# Binding a MoaD/ThiS family protein: a nanobody interface, worked through

The residue to notice first on this target is an arginine, a positive charge beside a patch of greasy side chains. The target is a bacterial member of the MoaD/ThiS family, small proteins best known as sulfur carriers. The binder is a nanobody, which reaches it mainly through three loops, CDR1, CDR2 and CDR3.

Every structure and binding effect described here is a computer prediction; nothing has been measured.

Target sequence: MKVSVHAFANLRDYAPAGGGKFELALADGATVADLLTALRIPAAVEAVMLVNGRRADTATRLSSDDEVTLFPPMEGG

Starting binder: EVQLVESGGGLVQAGESLRLSCAASGSTSSIFMMGWYRQPPGKQREGVAAIYIHDYPMYAESVKGRFAISKANAKNTVYLQMNSLRPEDTAVYYCKVEDDDGSYWGQGTQVTVSS

Here is the predicted structure of the unmutated complex.
């Protein structure tokens, strides 16, 4: 299956072509955790994850043509 | 470059409300986050509320249920409705905007809540 990914801020560093928006091929039944692994995003990098505009977690299952959005959490200061 | 103009601060009594606004101008096409931070007296600056792409809001736990963030996309303006204010909400409130090039901060507006 394929999903669309839109990464912001420091999360753009993990995009394959250096742009923040790209498609990613995943195995059928893949989760957000599998997506993060495929992009080689380390566990230490905090990210808010949205799937189709709704808050997701690493266990959230993905479907073909889903839009995944990644951005850093609000800094506490 | 982005310029920010904040307004709406002031002195109020506990239990009252204020509405802050922050208008962004300049090169605003790649803004993905607009939000509010605050610095209480003698403390570090802390996040209060932010609105991200897809109109996704985030709130500090201490303000959930009392504060509401909203955005007027056509005006590149973010609002913070602050209800049920408490003395511990006293701080300088800063507008923050992030885009592809970095972060931009407003000048700060004082909010003082007296008991």
């Amino acid at each position: 299956m394929k999903v669309s990914v839109h990464a912001f801020a420091n999360l753009r560093d993990y995009a394959p072509a250096g742009g923040g928006k790209f498609e990613l091929a995943l195995a059928d039944g893949a989760t957000v955790a599998d997506l993060l692994t495929a992009l080689r995003i380390p566990a230490a990098v905090e990210a808010v994850m949205l799937v189709n505009g709704r808050r997701a977690d690493t266990a959230t299952r993905l479907s073909s043509d889903d839009e995944v959005t990644l951005f850093p959490p609000m800094e506490g200061g | 470059e982005v310029q920010l103009v904040e307004s709406g601060g002031g002195l109020v009594q506990a239990g009252e409300s204020l509405r802050l606004s922050c208008a962004a101008s300049g090169s605003t096409s790649s803004i993905f986050m607009m939000g509010w931070y605050r610095q209480p007296p003698g403390k570090q600056r802390e996040g209060v509320a932010a609105i991200y792409i897809h109109d996704y809001p985030m709130y500090a736990e201490s303000v959930k249920g009392r504060f509401a963030i909203s955005k007027a996309n056509a005006k590149n303006t973010v609002y913070l409705q602050m209800n049920s204010l408490r003395p511990e909400d006293t701080a300088v409130y800063y507008c923050k905007v992030e885009d592809d090039d970095g972060s931009y901060w407003g000048q700060g507006t004082q909010v003082t809540v007296s008991s």

Residues are numbered sequentially along each chain. The arginine is the target's R12, and the greasy patch includes its F8, L50 and F71. At the start, the binder's F32 (CDR1) covers F8 and A9, its Y52, I53, H54 and Y56 (CDR2) spread over the patch, and its D100 (CDR3) forms a salt bridge with R12. Each round mutates the incumbent, the best predicted design so far, and only a predicted improvement replaces it.

## The greasy patch around F8 and F71

Q: Round 1 combines F32L in CDR1 with Y52L and Y56S in CDR2. On predicted binding, would you keep this variant or drop it?

A: Drop it; predicted binding suffers, and the incumbent stays. F32 lies against the target's F8 and A9. Y52 covers F71 and its side chain hydrogen-bonds to the backbone of M74, while Y56 covers L50, R55 and F71 and hydrogen-bonds to R55. The variant has no reliable modelled placement, so its new contacts are unknown. A likely reason is that all three mutations remove an aromatic ring from a greasy surface.

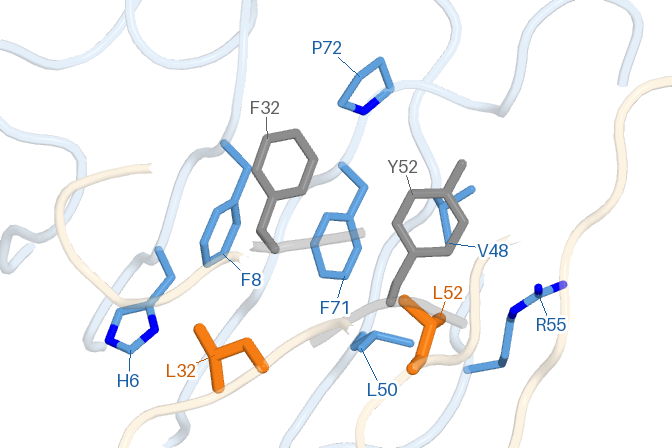
Close-up of F32L and Y52L near the target's F8, L50 and F71, with old side chains gray, new ones orange and target residues blue. Here and below, any dashes link polar atoms that lie close in one sampled model; the text counts only contacts that most of the models share.

Q: Round 2 stays in CDR2 with Y52I, I53V and Y56D. Would the binder be predicted to hold the target more firmly?

A: No, less firmly, so the incumbent stays. Y52 and Y56 have the roles just described, and I53 rests on the target's F8. Again the model cannot place the variant with confidence. Y56D probably hurts by putting a negative charge where a ring had covered L50 and F71, though the three mutations are not separated.

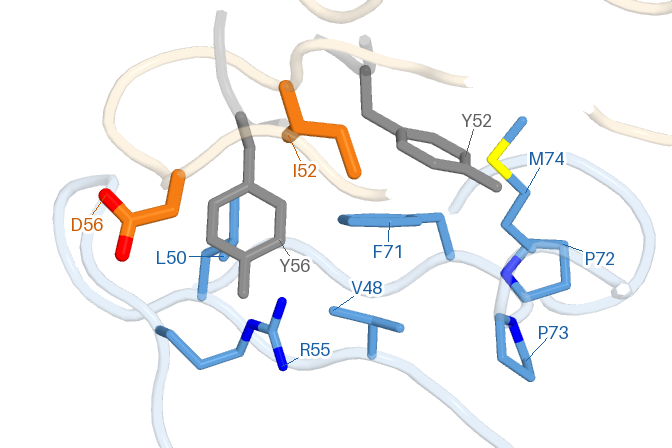
Close-up of Y52I and Y56D near the target's L50, R55, F71 and M74.

## The M74 rim and the R12 side

Q: Round 3 pairs Y59L, at the end of CDR2, with G102E in CDR3. Is the association predicted to become less stable?

A: No, it is predicted to become more stable, and both mutations are carried forward. The contacts don't show why: residue 59 only grazes the target's M74 before and after, and residue 102 has no lasting contact either way. One tentative inference is that E102's negative charge suits the side of the target that holds R12.

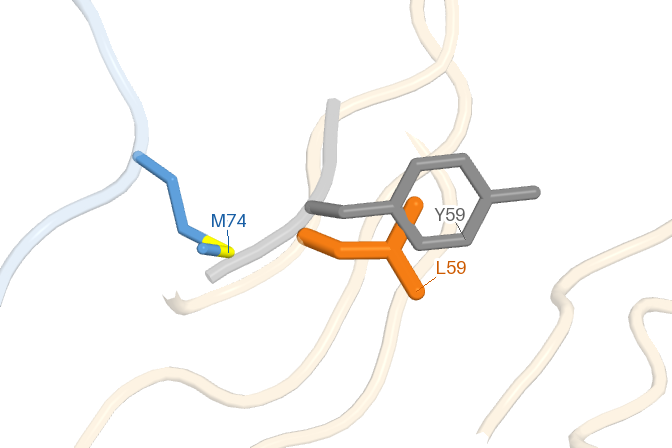
Close-up of Y59L beside the target's M74.

Q: Round 4 brings F32Y in CDR1, I53P in CDR2 and D101Y in CDR3. Is this variant a predicted improvement or a regression?

A: A large predicted improvement; all three mutations join the incumbent. Y32 still covers the target's F8 and A9 but leaves F71. P53 keeps I53's contact with F8 and adds T69 and F71. Y101 makes light contact with R12, where D101 had no lasting contact. Nearby, the side chain of D100 gains a hydrogen bond to the backbone of A9, while the binder's Y37 leaves E75. P53's wider nonpolar contact may contribute, but the mutations are not tested apart.

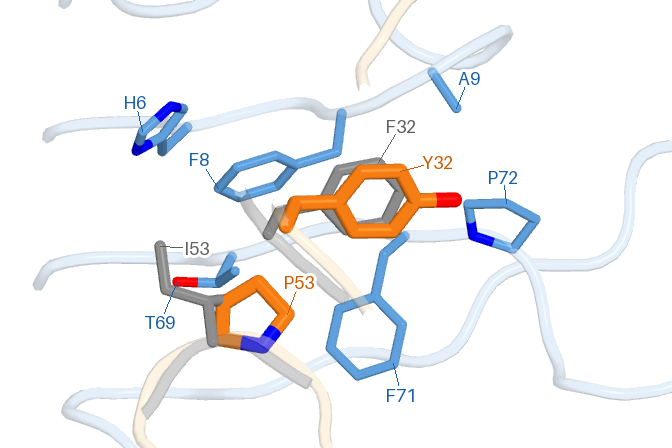
Close-up of F32Y and I53P near the target's F8, A9, T69 and F71.

Q: Round 5 combines M58A in CDR2 with D100S and S103D in CDR3. Is the variant a stronger binder by prediction?

A: Yes, stronger, and all three mutations are carried forward. The binder settles into a shifted pose. D100 gives up its salt bridge to the target's R12 and its hydrogen bonds to R12 and A9; S100 instead makes a backbone-to-backbone hydrogen bond with G20. D103 now forms a salt bridge with R12, so the likely logic is that a negative charge still answers the arginine, from a new position. A58 rests on F71 where M58 met V48. Y32 exchanges A9 for H6 and K21, and M33 reaches F8. In return, Y52 loses its bond to M74 and P53 its contact with F71.

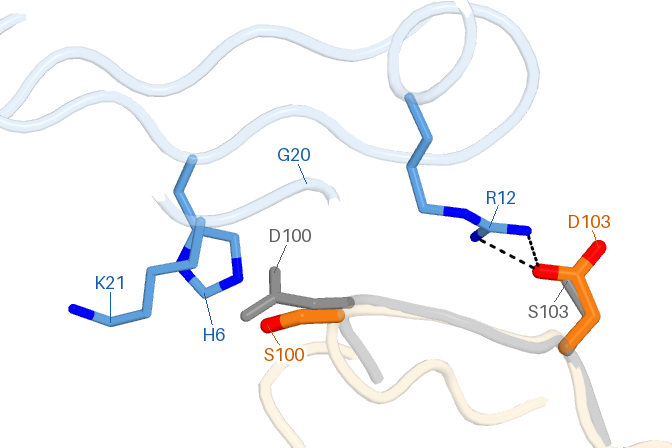
Close-up of D100S and S103D near the target's H6, R12, G20 and K21, with the old binder laid onto the new pose.

## Across L50, E67 and the glycine loop

Q: Round 6 tries H54D and Y56W in CDR2 with S100Y in CDR3. Keep or drop, going by prediction?

A: Drop it; predicted binding suffers badly, and the incumbent stays. H54 sits against the target's N52 and G53 and hydrogen-bonds to E67. Y56 covers L50 and F71, and S100 holds G20 backbone to backbone. No dependable pose exists for the variant. One plausible cost is H54D, which sets a negative charge near the negative E67, but the blame cannot be divided.

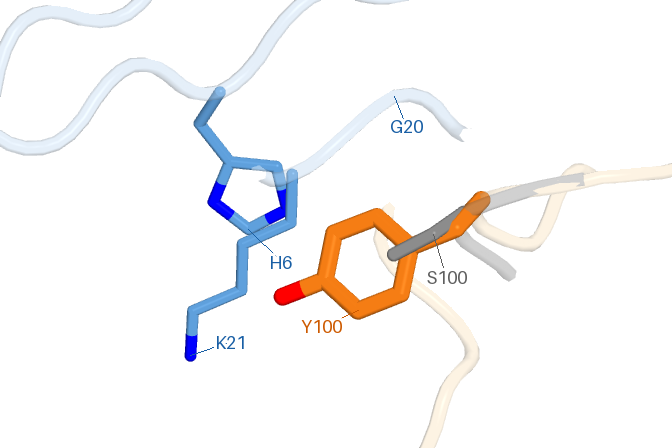
Close-up of S100Y near the target's H6, G20 and K21.

Q: Round 7 makes four mutations: Y32F in CDR1, Y56F in CDR2, and E98A and E102G in CDR3. Would the binder be expected to hold on more firmly?

A: No, far less firmly, so none is kept. E98 rests on the target's F8, forms a salt bridge with R12 and hydrogen-bonds through its side chain to A9's backbone; A98 has no lasting contact. E102's light contact with R12 also goes. The probable main loss is negative charge facing R12, though four mutations came together. F56 still covers L50 and F71 and adds R55, while F32 keeps F8 but trades H6 and K21 for A9. The pose shifts too: Y52 and Y37 gain bonds to M74's backbone, but M33 and Y52 leave F8.

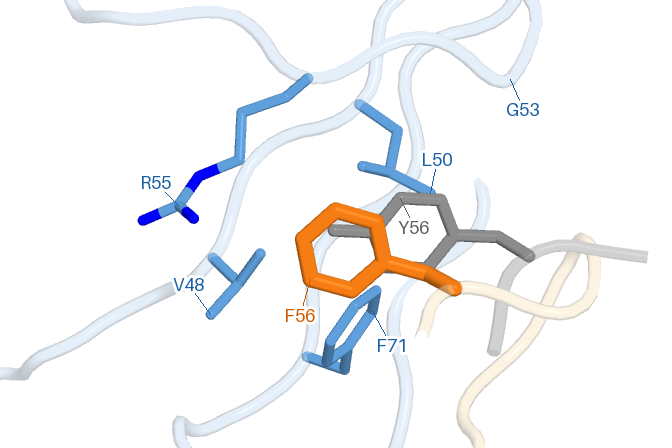
Close-up of Y56F near the target's L50, R55 and F71.

Q: Round 8 places P53R and Y56K together in CDR2. Is the association predicted to become less stable?

A: Yes, much less stable, and the incumbent stands. P53 covers the target's F8, and Y56 covers L50 and F71. The variant's own contacts can't be read, for want of a trustworthy pose. The likely difficulty is two positive charges replacing uncharged side chains over a greasy patch.

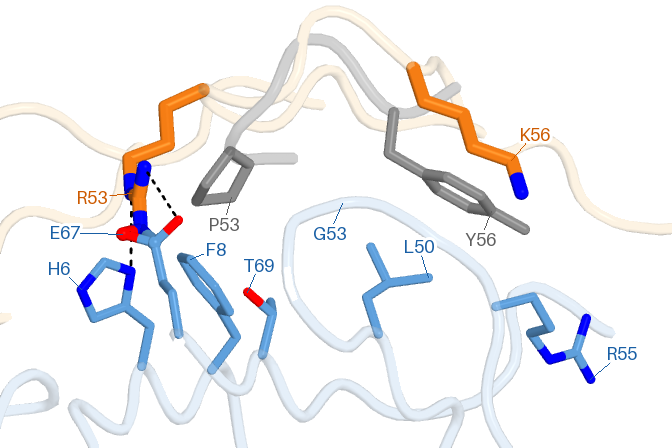
Close-up of P53R and Y56K near the target's F8, L50, R55 and T69.

Q: Round 9 joins Y56S in CDR2 to S100R and Y101F in CDR3. Is it a predicted improvement or a regression?

A: A large predicted regression; the incumbent is unchanged. Y56 covers the target's L50 and F71, S100 bonds to G20 through its backbone, and Y101 lies along G18 and G19. The variant's placement is too uncertain to show what replaces them. R100's bulk may be unwelcome where a small serine sits close to the glycine loop, but Y56S and Y101F may share the cost.

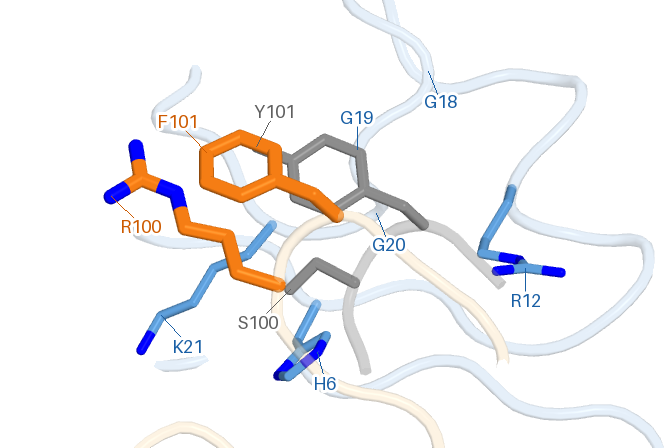
Close-up of S100R and Y101F near the target's R12, G18, G19 and G20.

Q: Round 10 combines Y52L and A58T in CDR2 with Y101F in CDR3. Is it a stronger binder by prediction?

A: No, it is a weaker one, and the incumbent stays. Here the pose is readable. Y52 spans the target's F8 and F71; L52 keeps F71 and gains L50 and T69 but loses F8. T58 still rests on F71, as A58 does. F101 keeps G19 but not G18. The binder's M33 and A50 gain contact with F71 and Y37 with M74, while Y56 loses F71. The loss of Y52's ring from F8 is a reasonable suspect, not a proven one.

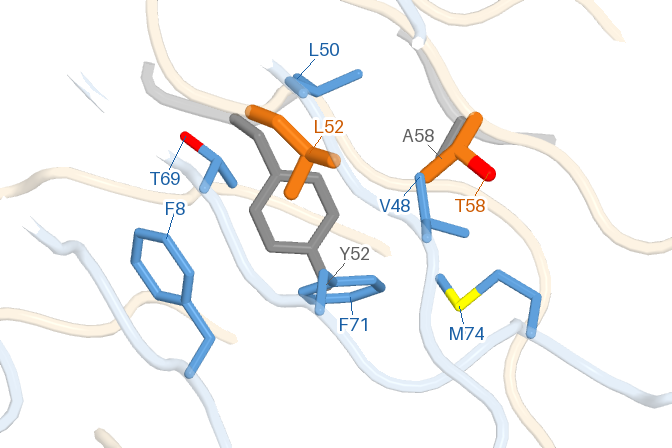
Close-up of Y52L and A58T near the target's F8, L50, T69 and F71.

Q: Round 11 carries Y32R in CDR1, Y52N and Y56W in CDR2, and Y101G in CDR3. Does prediction say keep or drop?

A: Drop it; predicted binding falls sharply. The incumbent's Y32 touches the target's H6, F8 and K21, Y52 covers F8 and F71, Y56 covers L50 and F71, and Y101 lies on G18 and G19. With no dependable pose, the new contacts remain unseen. R32 probably adds repulsion, since it brings a positive charge toward K21, but three other tyrosines change as well.

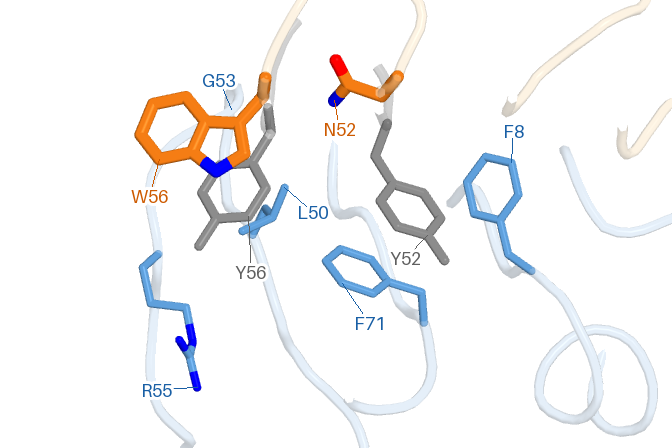
Close-up of Y52N and Y56W near the target's F8, L50, R55 and F71, with the variant laid onto the earlier design's pose.

Q: Round 12 pairs Y56H in CDR2 with D99E in CDR3. Would the binder be predicted to hold more firmly?

A: No, far less firmly, and neither mutation is kept. D99 has no lasting contact with the target, and D99E preserves its charge. Suspicion therefore falls on Y56, which covers the target's L50 and F71: histidine's smaller, more polar ring probably suits them less well. The model offers no reliable pose to confirm this.

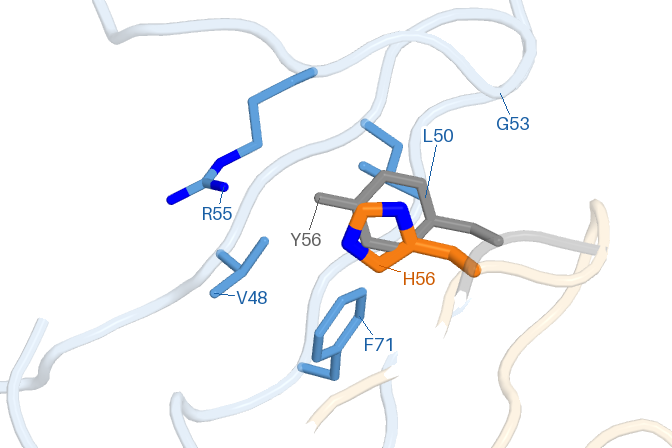
Close-up of Y56H near the target's L50, R55 and F71.

## The loop edges and the core contacts

Q: Round 13 makes T28S and S29F in CDR1, and P57I and L59S in CDR2. Is the association predicted to become less stable?

A: No, it is predicted to become more stable, and all four mutations are carried forward. Residues 28, 29 and 57 have no lasting contact with the target before or after, and residue 59 still only grazes M74. The one listed gain is elsewhere: Y101's backbone hydrogen-bonds to R12. The contacts do not explain how these mutations bring that about.

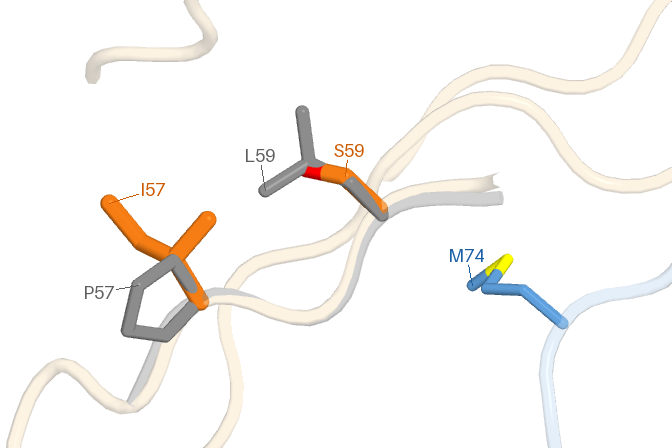
Close-up of P57I and L59S beside the target's M74.

Q: Round 14 tests Y32S in CDR1, Y56M in CDR2 and D103Y in CDR3. Is it a predicted improvement or a regression?

A: A large predicted regression, so the incumbent stays. D103 loses its salt bridge with the target's R12, and Y103 finds no lasting contact; that lost charge pairing is a likely cost. S32 keeps F8 but not H6 or K21. M56 keeps L50 and F71 and adds R55, so contact alone doesn't rescue the variant. P53 gains T69, while H54 leaves N52 and S100 loses a hydrogen bond to H6.

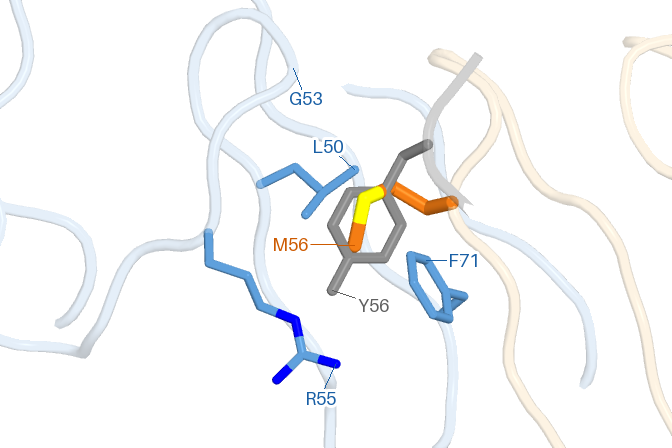
Close-up of Y56M near the target's L50, G53, R55 and F71.

Q: Round 15 combines Y32F in CDR1 with H54G and S59Y in CDR2. Is this a stronger binder by prediction?

A: No, it's a weaker one, and nothing is carried forward. F32 keeps all of Y32's neighbors on the target, H6, F8 and K21, and Y59 grazes M74 just as S59 does. The visible loss is at H54, whose contacts with N52 and G53 and hydrogen bond to E67 vanish. Glycine has no side chain to make them, which probably matters most here.

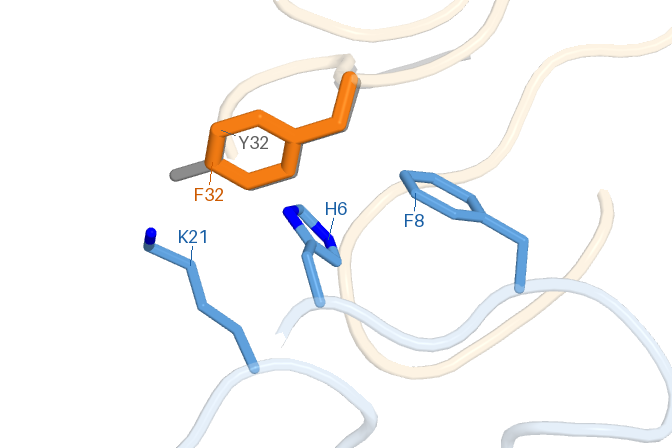
Close-up of Y32F near the target's H6, F8 and K21.

Q: Round 16 brings M33F in CDR1, Y52V in CDR2 and S100Q in CDR3. Keep or drop, on predicted binding?

A: Drop it; predicted binding suffers badly. F33 still rests on the target's F8. V52 keeps F71 and gains T69 but loses F8, plausibly because valine is much smaller than tyrosine. Q100 keeps the backbone bond to G20 and touches K21, yet loses S100's hydrogen bond to H6. New contacts from P53 to H6 and A58 to F71 do not make up the difference.

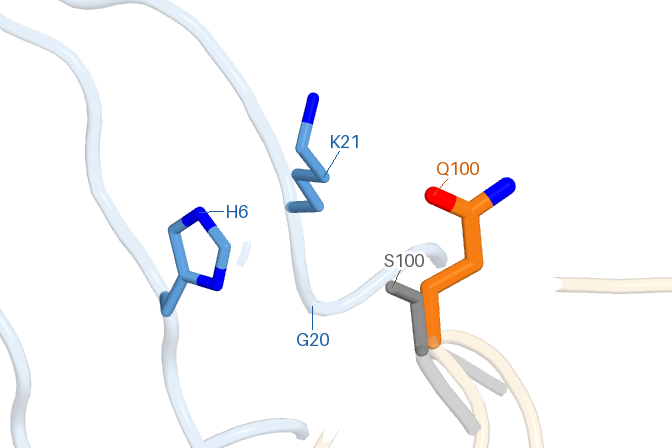
Close-up of S100Q near the target's H6, G20 and K21.

Q: Round 17 puts P53A, Y56V and S59H into CDR2. Would the binder be predicted to hold more firmly?

A: No, far less firmly, and the incumbent stays. P53 covers the target's F8, Y56 covers L50 and F71, and S59 grazes M74. The variant has no trustworthy pose. Alanine and valine are smaller than the residues they replace and probably cover less of the greasy patch, though S59H is untested on its own.

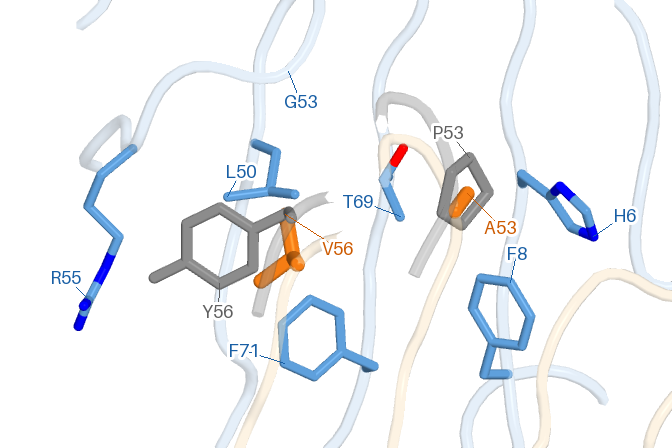
Close-up of P53A and Y56V near the target's F8, L50, T69 and F71.

## What this target wants

The best design overall is the incumbent set in round 13, predicted to bind far better than the start.

Final binder: EVQLVESGGGLVQAGESLRLSCAASGSSFSIYMMGWYRQPPGKQREGVAAIYPHDYIASAESVKGRFAISKANAKNTVYLQMNSLRPEDTAVYYCKVEDSYEDYWGQGTQVTVSS

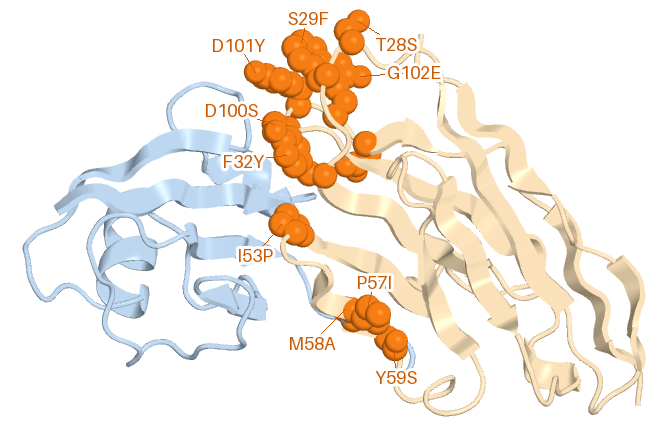
The whole final complex, with the target pale blue, the binder pale orange and the side chains that differ from the start shown as orange spheres.

The predictions favor broad, mostly aromatic cover over the target's F8, L50 and F71. Tyrosine is the best choice seen at 52 and 56. Every replacement tried there sits in a losing variant, even phenylalanine and tryptophan at 56, though always alongside other mutations. At 32, tyrosine arrives in a winning round, and its later replacements all appear in losing ones. Proline at 53 follows the same pattern, with arginine and alanine both in losing variants.

Facing R12, they favor negative charge at 98 and 103. Position matters as much as charge: the switch from D100 to S100 comes in a round that improves. A small residue at 100 seems to suit the glycine loop and H6, since tyrosine, arginine and glutamine there all come with large losses. Y101 belongs beside that loop, and H54 is worth keeping for N52, G53 and E67.

What to avoid is positive charge over the greasy patch or near K21, negative charge near E67, and shrinking the side chains that cover F8. The loop edges, such as 59, look more open to change, but not freely so. Because no round changes one residue alone, these are leanings to test, not rules.